Side-chain recognition between a minibinder and CutA

The target was the bacterial divalent-cation tolerance protein CutA: MIDVVLCNCPENVSDSLARTLVEEGLVACVNVIPGVRSYYRWEGALHVDAEHTLLMKTAPARWDAVKARIEELHPYSTPEIVRLGADQVNESYLKWVLEMTDLK

The starting design was an 85-residue minibinder: GNNSNNPHSSMPVAELKAHIEGKFIKALKELAKDAKSKKVRKLSRESIADLERELKEAGDDQNKLAELHVKAVTITGSNQVLEAQ

Co-folded model of the target and the binder:
């Protein structure tokens, strides 16, 4: 099983976050998805902001460490960090994710 | 509540500065003073100089401070790991 972790961030921050998380071995890879428009209500008004979405792939056992590290790194007080468990993963990709996040 | 609970925006400028200076530069200053490794003490002094320069250049620009915050957290962690080796 792998976890897919989603996190939104400022556009100018995504490269630094992605590089750090991969280099520290917390995630196997990050897809940086640009062109995201975030629609939400805040203080009684509709806001539309530009963000990047980080789509991360990691081992389930890394979830607590990934969450804690993003909370430290992230410039938002209330960062969005969502974990989705993959129902199925092809075996070679699963093996690669586990190797890159080495839980020995 | 808090004045920065918006899940789609960075901490206020004052809070970003407080974290960069009061938490991460402070931790690097302790390494520069107390690390057993001369290499780590030197890298930490260099890291402080770089972060302080960038902090001054960023002023009150929230976007620049947000990027600098990520850098400060990353560099502090990297130097701490190096000292532990």
């Amino acid at each position: 099983m792998i976890d897919v972790v989603l996190c939104n961030c400022p556009e100018n921050v995504s490269d630094s976050l992605a590089r750090t998380l991969v280099e520290e071995g917390l995630v196997a890879c990050v897809n940086v998805i640009p062109g995201v428009r975030s629609y939400y209500r805040w203080e009684g008004a509709l806001h539309v902001d530009a963000e990047h979405t980080l789509l991360m792939k990691t081992a389930p056992a890394r979830w607590d460490a990934v969450k804690a590290r993003i909370e430290e790194l992230h410039p938002y007080s209330t960062p969005e960090i969502v974990r989705l468990g993959a129902d199925q993963v092809n075996e070679s990709y699963l093996k690669w994710v586990l190797e890159m996040t080495d839980l020995k | 509540g808090n004045n920065s609970n918006n899940p789609h925006s960075s901490m206020p400028v004052a809070e970003l500065k407080a974290h960069i200076e009061g938490k991460f530069i402070k931790a690097l200053k302790e390494l520069a003073k107390d690390a057993k490794s001369k290499k780590v003490r030197k890298l930490s002094r260099e890291s402080i100089a770089d972060l302080e320069r960038e902090l001054k250049e960023a002023g009150d620009d929230q976007n620049k401070l947000a990027e600098l915050h990520v850098k400060a957290v990353t560099i502090t962690g990297s130097n701490q790991v190096l000292e532990a080796q």

The site had two parts. The binder's N-terminal loop lay across strands bearing target Y40, W42 and E51, and followed the target loop from P75 to T78. The binder's third helix rested against a helical surface that included target S16, L17, T20 and L73. All structures were predicted, and every binding outcome was computed from them rather than measured.

Each mutant was compared with the parent sequence, meaning the best design up to that point. All substitutions were in the binder.

1. N6R, in the N-terminal loop, came out ahead in the prediction. Asparagine had hydrogen-bonded to target Y40 and lain against Y40 and W42. Arginine kept those contacts and reached further, hydrogen-bonding to target H47 and forming a salt bridge with D49. Its length and polar tip appeared to suit an aromatic patch with an acidic edge. N6R was carried forward.

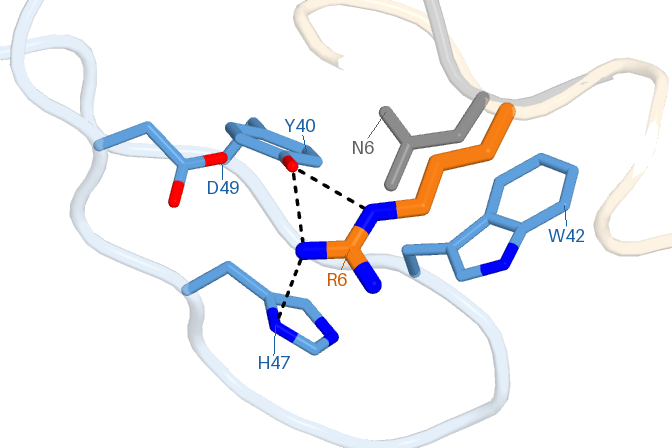
N6R beside target Y40, W42, H47 and D49, with the old side chain gray, the new one orange and target residues blue. The close-ups each come from a single predicted structure, whose polar contacts are dashed; the text follows the consensus of the predictions, so the two can differ.

2. R6L made the modelled interaction much weaker. Leucine could not supply arginine's polar bonds to target Y40, H47 and D49, but the mutant had no reliable placement from which to read new contacts. The parent sequence kept R6.

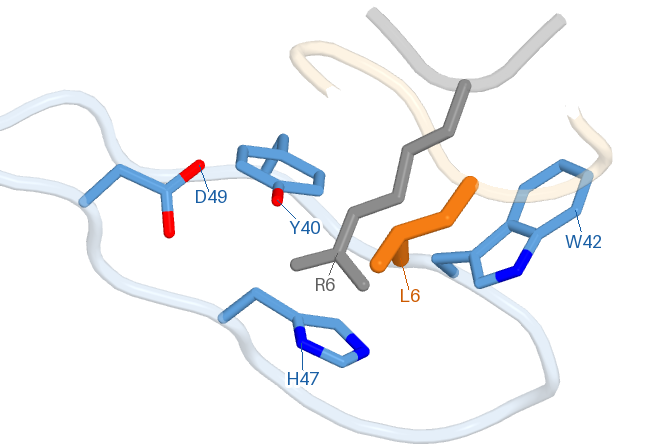
R6L beside target Y40, W42, H47 and D49.

3. With N63T and G77E together in the third helix, the mutant fell far behind in the prediction. Threonine preserved the backbone hydrogen bond to target N12. Where glycine had only grazed target R69, glutamate formed a salt bridge, but it also lay near the like charge of target E72. Binder T74 lost its hold on target T20. Repulsion or a shifted helix may have outweighed the new ion pair, though neither substitution was tested alone. Both were dropped.

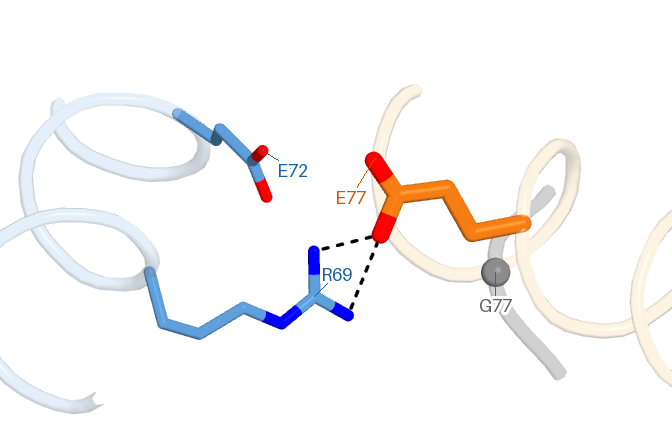
G77E with target R69 and E72.

4. R6F came out far behind in the prediction. Phenylalanine lay against target Y40 and W42 but made none of arginine's polar bonds, and neighbouring binder P7 lost contact with both rings. Aromatic contact alone seemed a poor match for this patch, and R6 stayed.

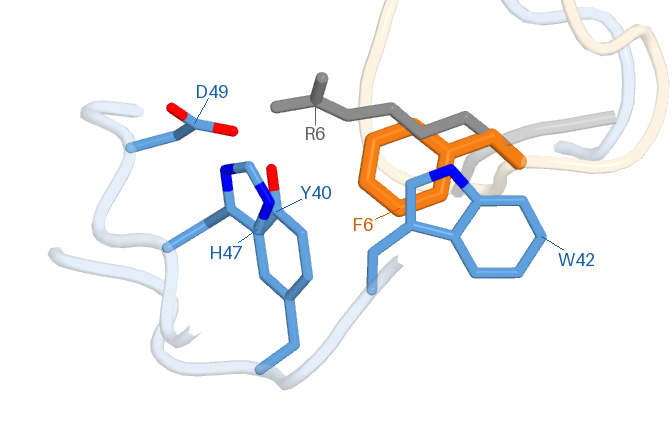
R6F near target Y40, W42, H47 and D49.

5. After M11L, further along the loop, the modelled interaction became much weaker. The backbone hydrogen bond to target P75 survived, as did contact with S77, but neither the new leucine nor binder L16 nestled against P75. Unbranched, flexible methionine probably fitted around the proline in a way that leucine could not. M11 was retained.

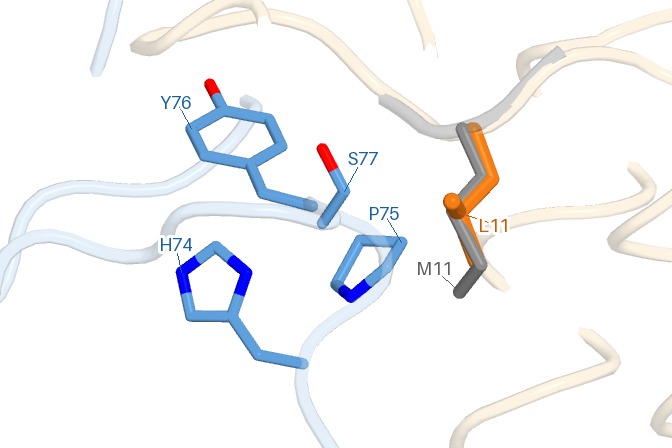
M11L with target H74, P75, Y76 and S77.

6. R6E left the mutant far behind the parent sequence in the prediction. Glutamate touched and hydrogen-bonded to target Y40 and W42, but the links to H47 and D49 were gone. A negative charge in the neighbourhood of target D49 was a plausible cause. The substitution was not kept.

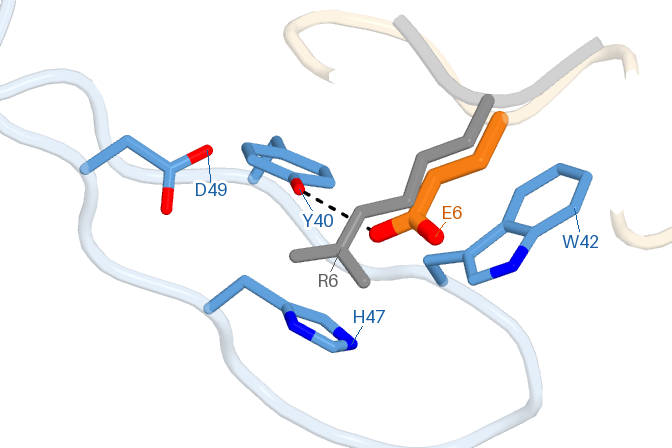
R6E alongside target Y40, W42, H47 and D49.

7. V70L, in the third helix, greatly weakened the modelled interaction. Leucine met target S16, L17 and L73 just as valine had. One turn away, however, binder T74 lost its hydrogen bond and close contact with target T20, as in mutant 3. The larger side chain may have propped the helix away from the surface. V70 remained.

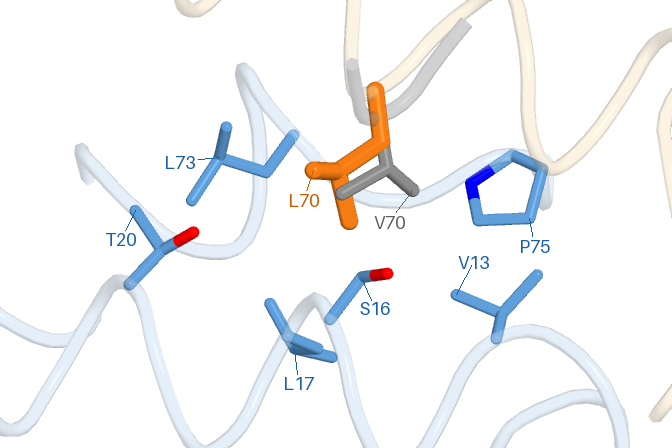
V70L among target V13, S16, L17, T20, L73 and P75.

8. S10L, in the loop, strengthened the modelled interaction. Serine had touched only target P75 in the parent sequence, whereas leucine covered Y76 as well, presumably burying more nonpolar surface. Binder S9 gained a backbone hydrogen bond with target S77, and binder E67 bonded to target N12, although binder P7, H8 and M11 each gave up some contact. S10L joined N6R in the parent sequence.

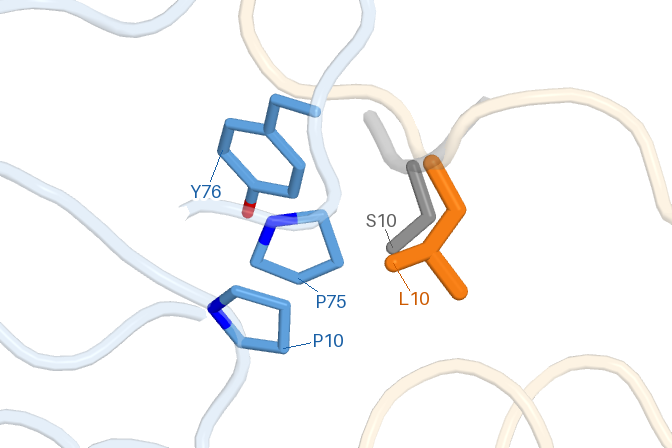
S10L with target P10, P75 and Y76.

9. The loop mutant H8I came out behind in the prediction. Histidine had rested against target Y40 and hydrogen-bonded to E51. Isoleucine touched a wider area, including target D49 and Y76, but could not make that bond, and binder N3, N5 and E67 also lost hydrogen bonds. Hydrocarbon beside acidic groups was apparently a poor exchange for a polar partner. H8 was kept.

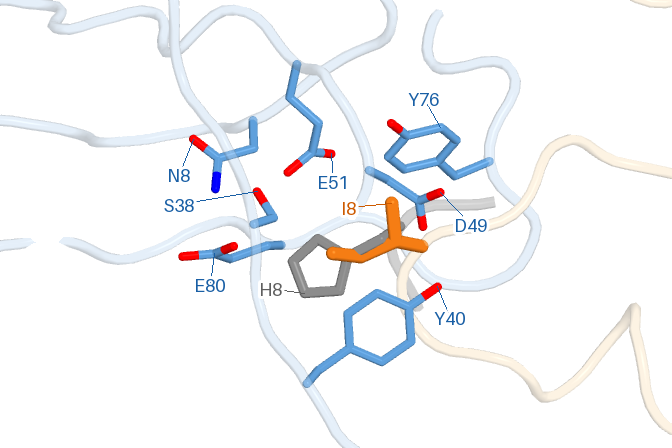
H8I among target N8, S38, Y40, D49, E51, Y76 and E80.

10. When L10V in the loop was combined with V73L in the third helix, the modelled interaction got much weaker. The shorter valine at position 10 reached target Y76 but no longer P75, and binder S9 lost its backbone bond to target S77. Leucine at binder position 73 kept the existing contacts with target R69, E72 and L73. The visible losses lay in the loop, but the effects of the two substitutions could not be separated. Neither was retained.

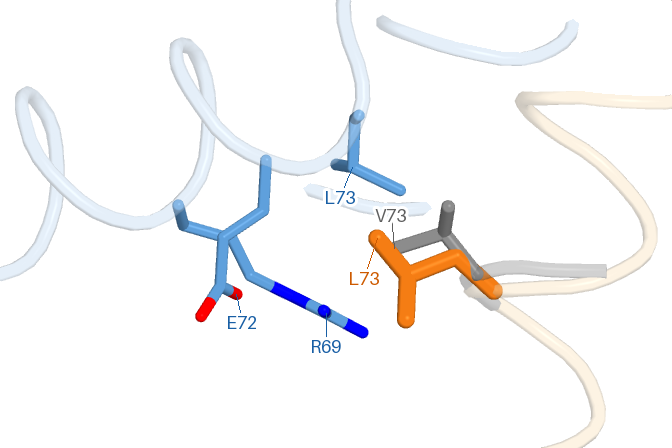
Binder V73L with target R69, E72 and L73.

11. H8D weakened the modelled interaction. Aspartate found hydrogen bonds to the target backbone at T78 and E80, but it gave up histidine's bond to E51 and brought a negative charge close to both E51 and E80. As with isoleucine, binder N3, N5 and E67 lost hydrogen bonds. Both results suggested that target E51 was best met by a hydrogen-bond donor, and histidine stayed.

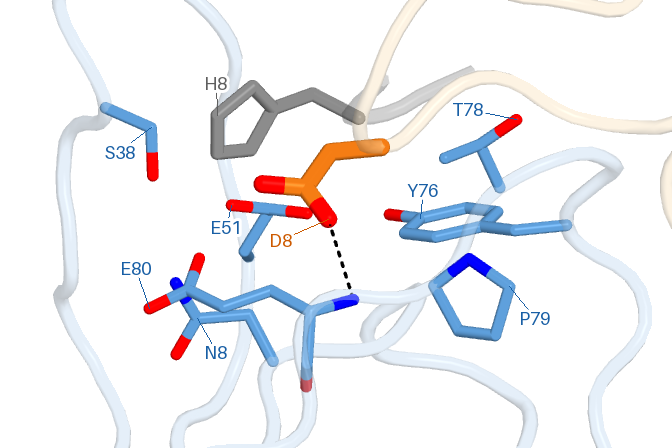
H8D among target N8, S38, E51, Y76, T78, P79 and E80.

12. R6Q came out about level in the prediction. Glutamine kept the hydrogen bond to target Y40 and the contact with W42, while losing H47. Binder P7 gained a backbone bond to target Y40, which may have compensated. Arginine showed no salt bridge to target D49 in this parent sequence, and a positive charge seemed dispensable here. R6 was left in place.

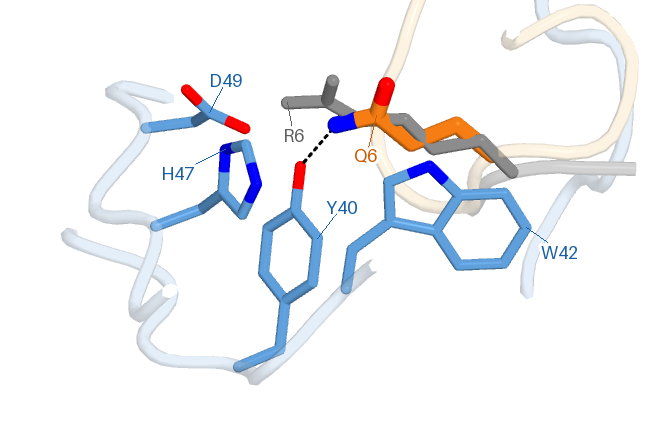
R6Q beside target Y40, W42, H47 and D49.

13. Together, the loop substitutions N3Y and R6W put the mutant far behind in the prediction. Tyrosine only brushed target W42, to which asparagine had hydrogen-bonded. Tryptophan lay against target Y40 and W42 without arginine's bonds to Y40 and H47, and binder P7 lost contact with W42. The pattern resembled R6F, although N3Y could have contributed. Both were discarded.

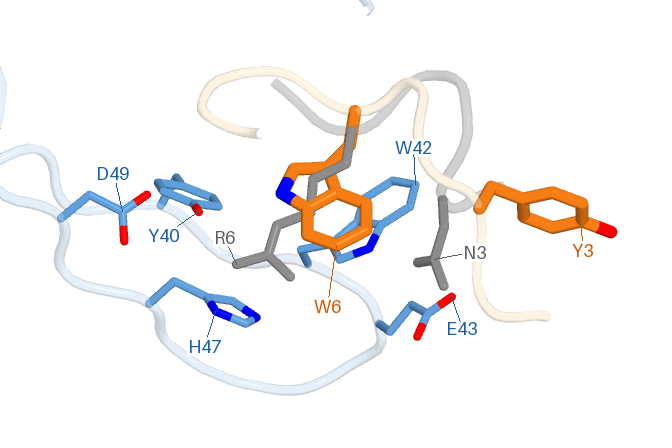
R6W and N3Y with target Y40, W42, E43, H47 and D49.

14. With S4N in the loop and V73A in the third helix, the modelled interaction got stronger. Binder position 4 stayed peripheral, skimming target W42 instead of S77. Alanine kept valine's backbone bond to target R69 and its contact with L73, but no longer touched E72. Elsewhere, binder H8, M11 and L16 gained contact with target S38, Y76 and P75, respectively. A smaller side chain may have let the binder settle, but neither substitution could be credited alone. Both were carried forward.

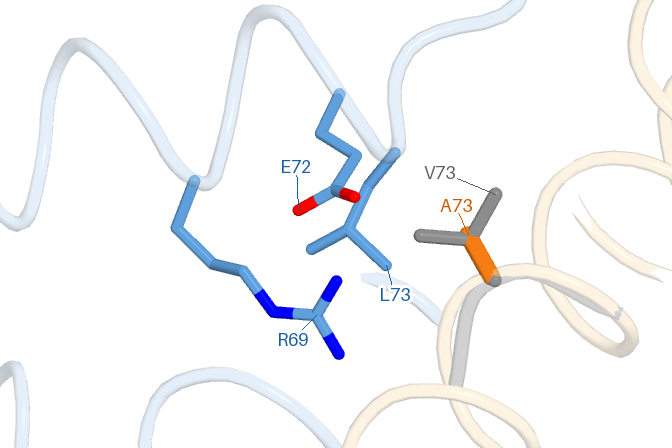
Binder V73A with target R69, E72 and L73.

15. R6K left the modelled interaction essentially unchanged. Arginine in this parent sequence bonded to target Y40 and H47 and again paired with D49. Lysine simply lay along target Y40 and W42. The contacts did not explain why it fared so much better than phenylalanine, though a flexible chain with a water-compatible tip may have mattered more than any single bond. R6 was retained.

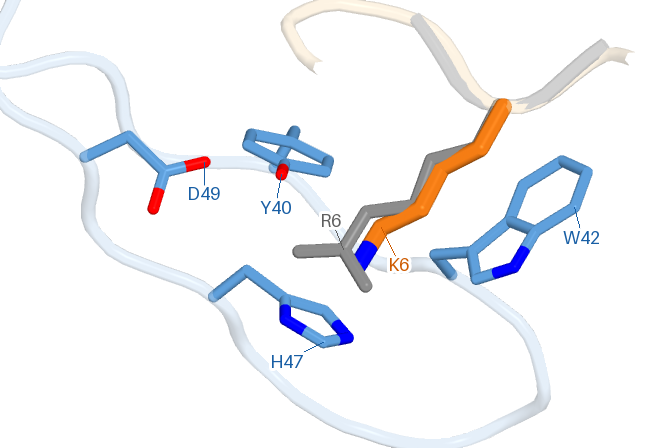
R6K near target Y40, W42, H47 and D49.

16. F24Q, in the first helix, finished roughly even with the parent sequence in the prediction. Phenylalanine had leaned on target E72, whereas glutamine made no persistent contact with CutA. The ring therefore seemed to contribute little to the interface. The parent sequence kept F24.

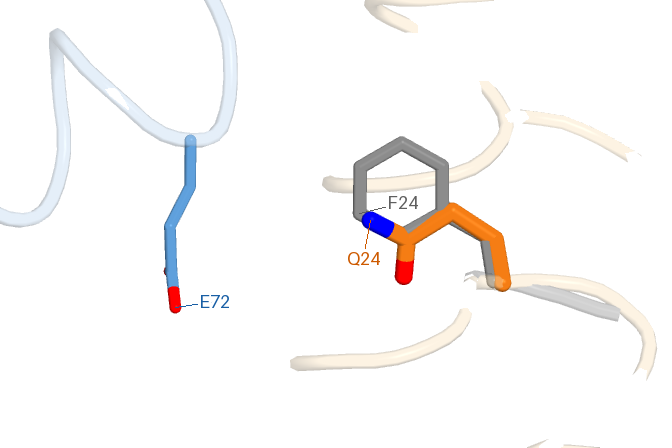
F24Q with target E72.

The best design overall was mutant 14, which carried S4N, N6R, S10L and V73A and came out far ahead of the starting design in the prediction, with a confidently modelled interface. Its sequence was: GNNNNRPHSLMPVAELKAHIEGKFIKALKELAKDAKSKKVRKLSRESIADLERELKEAGDDQNKLAELHVKAATITGSNQVLEAQ

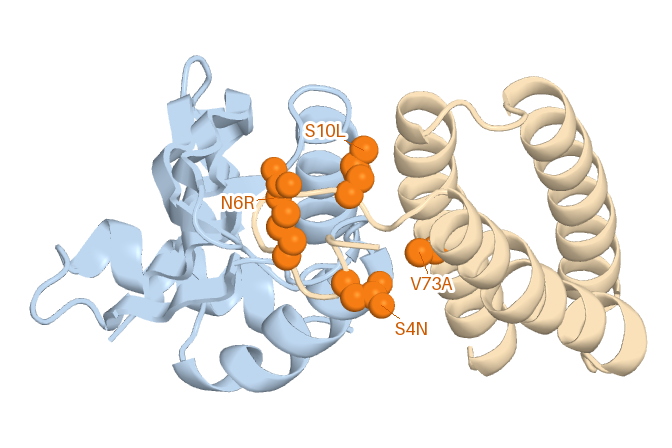
The whole final complex, with CutA pale blue, the binder pale orange and the side chains that differ from the start as orange spheres.

The predictions favored a binder whose loop matched polar side chains to the target's strands and nonpolar ones to target P75 and Y76. At binder position 6, beside target Y40, W42, H47 and D49, they favored a long, polar, non-acidic residue. Arginine served, as did glutamine and lysine in later parent sequences, whereas mutants with leucine, an aromatic ring or glutamate fell far behind. Position 8 did best with histidine bonded to target E51, in preference to a nonpolar or acidic residue. Leucine at position 10 and methionine at position 11 covered the target loop, supported by backbone hydrogen bonds from binder S9 and M11, and even the conservative M11L was costly.

Along the third helix, the predictions favored compact side chains: valine at binder position 70 and, on the less certain evidence of paired substitutions, alanine at 73. The better designs preserved the hydrogen bond from binder T74 to target T20. Added bulk on this helical face was disfavored, as was, more tentatively, an acidic residue near target E72.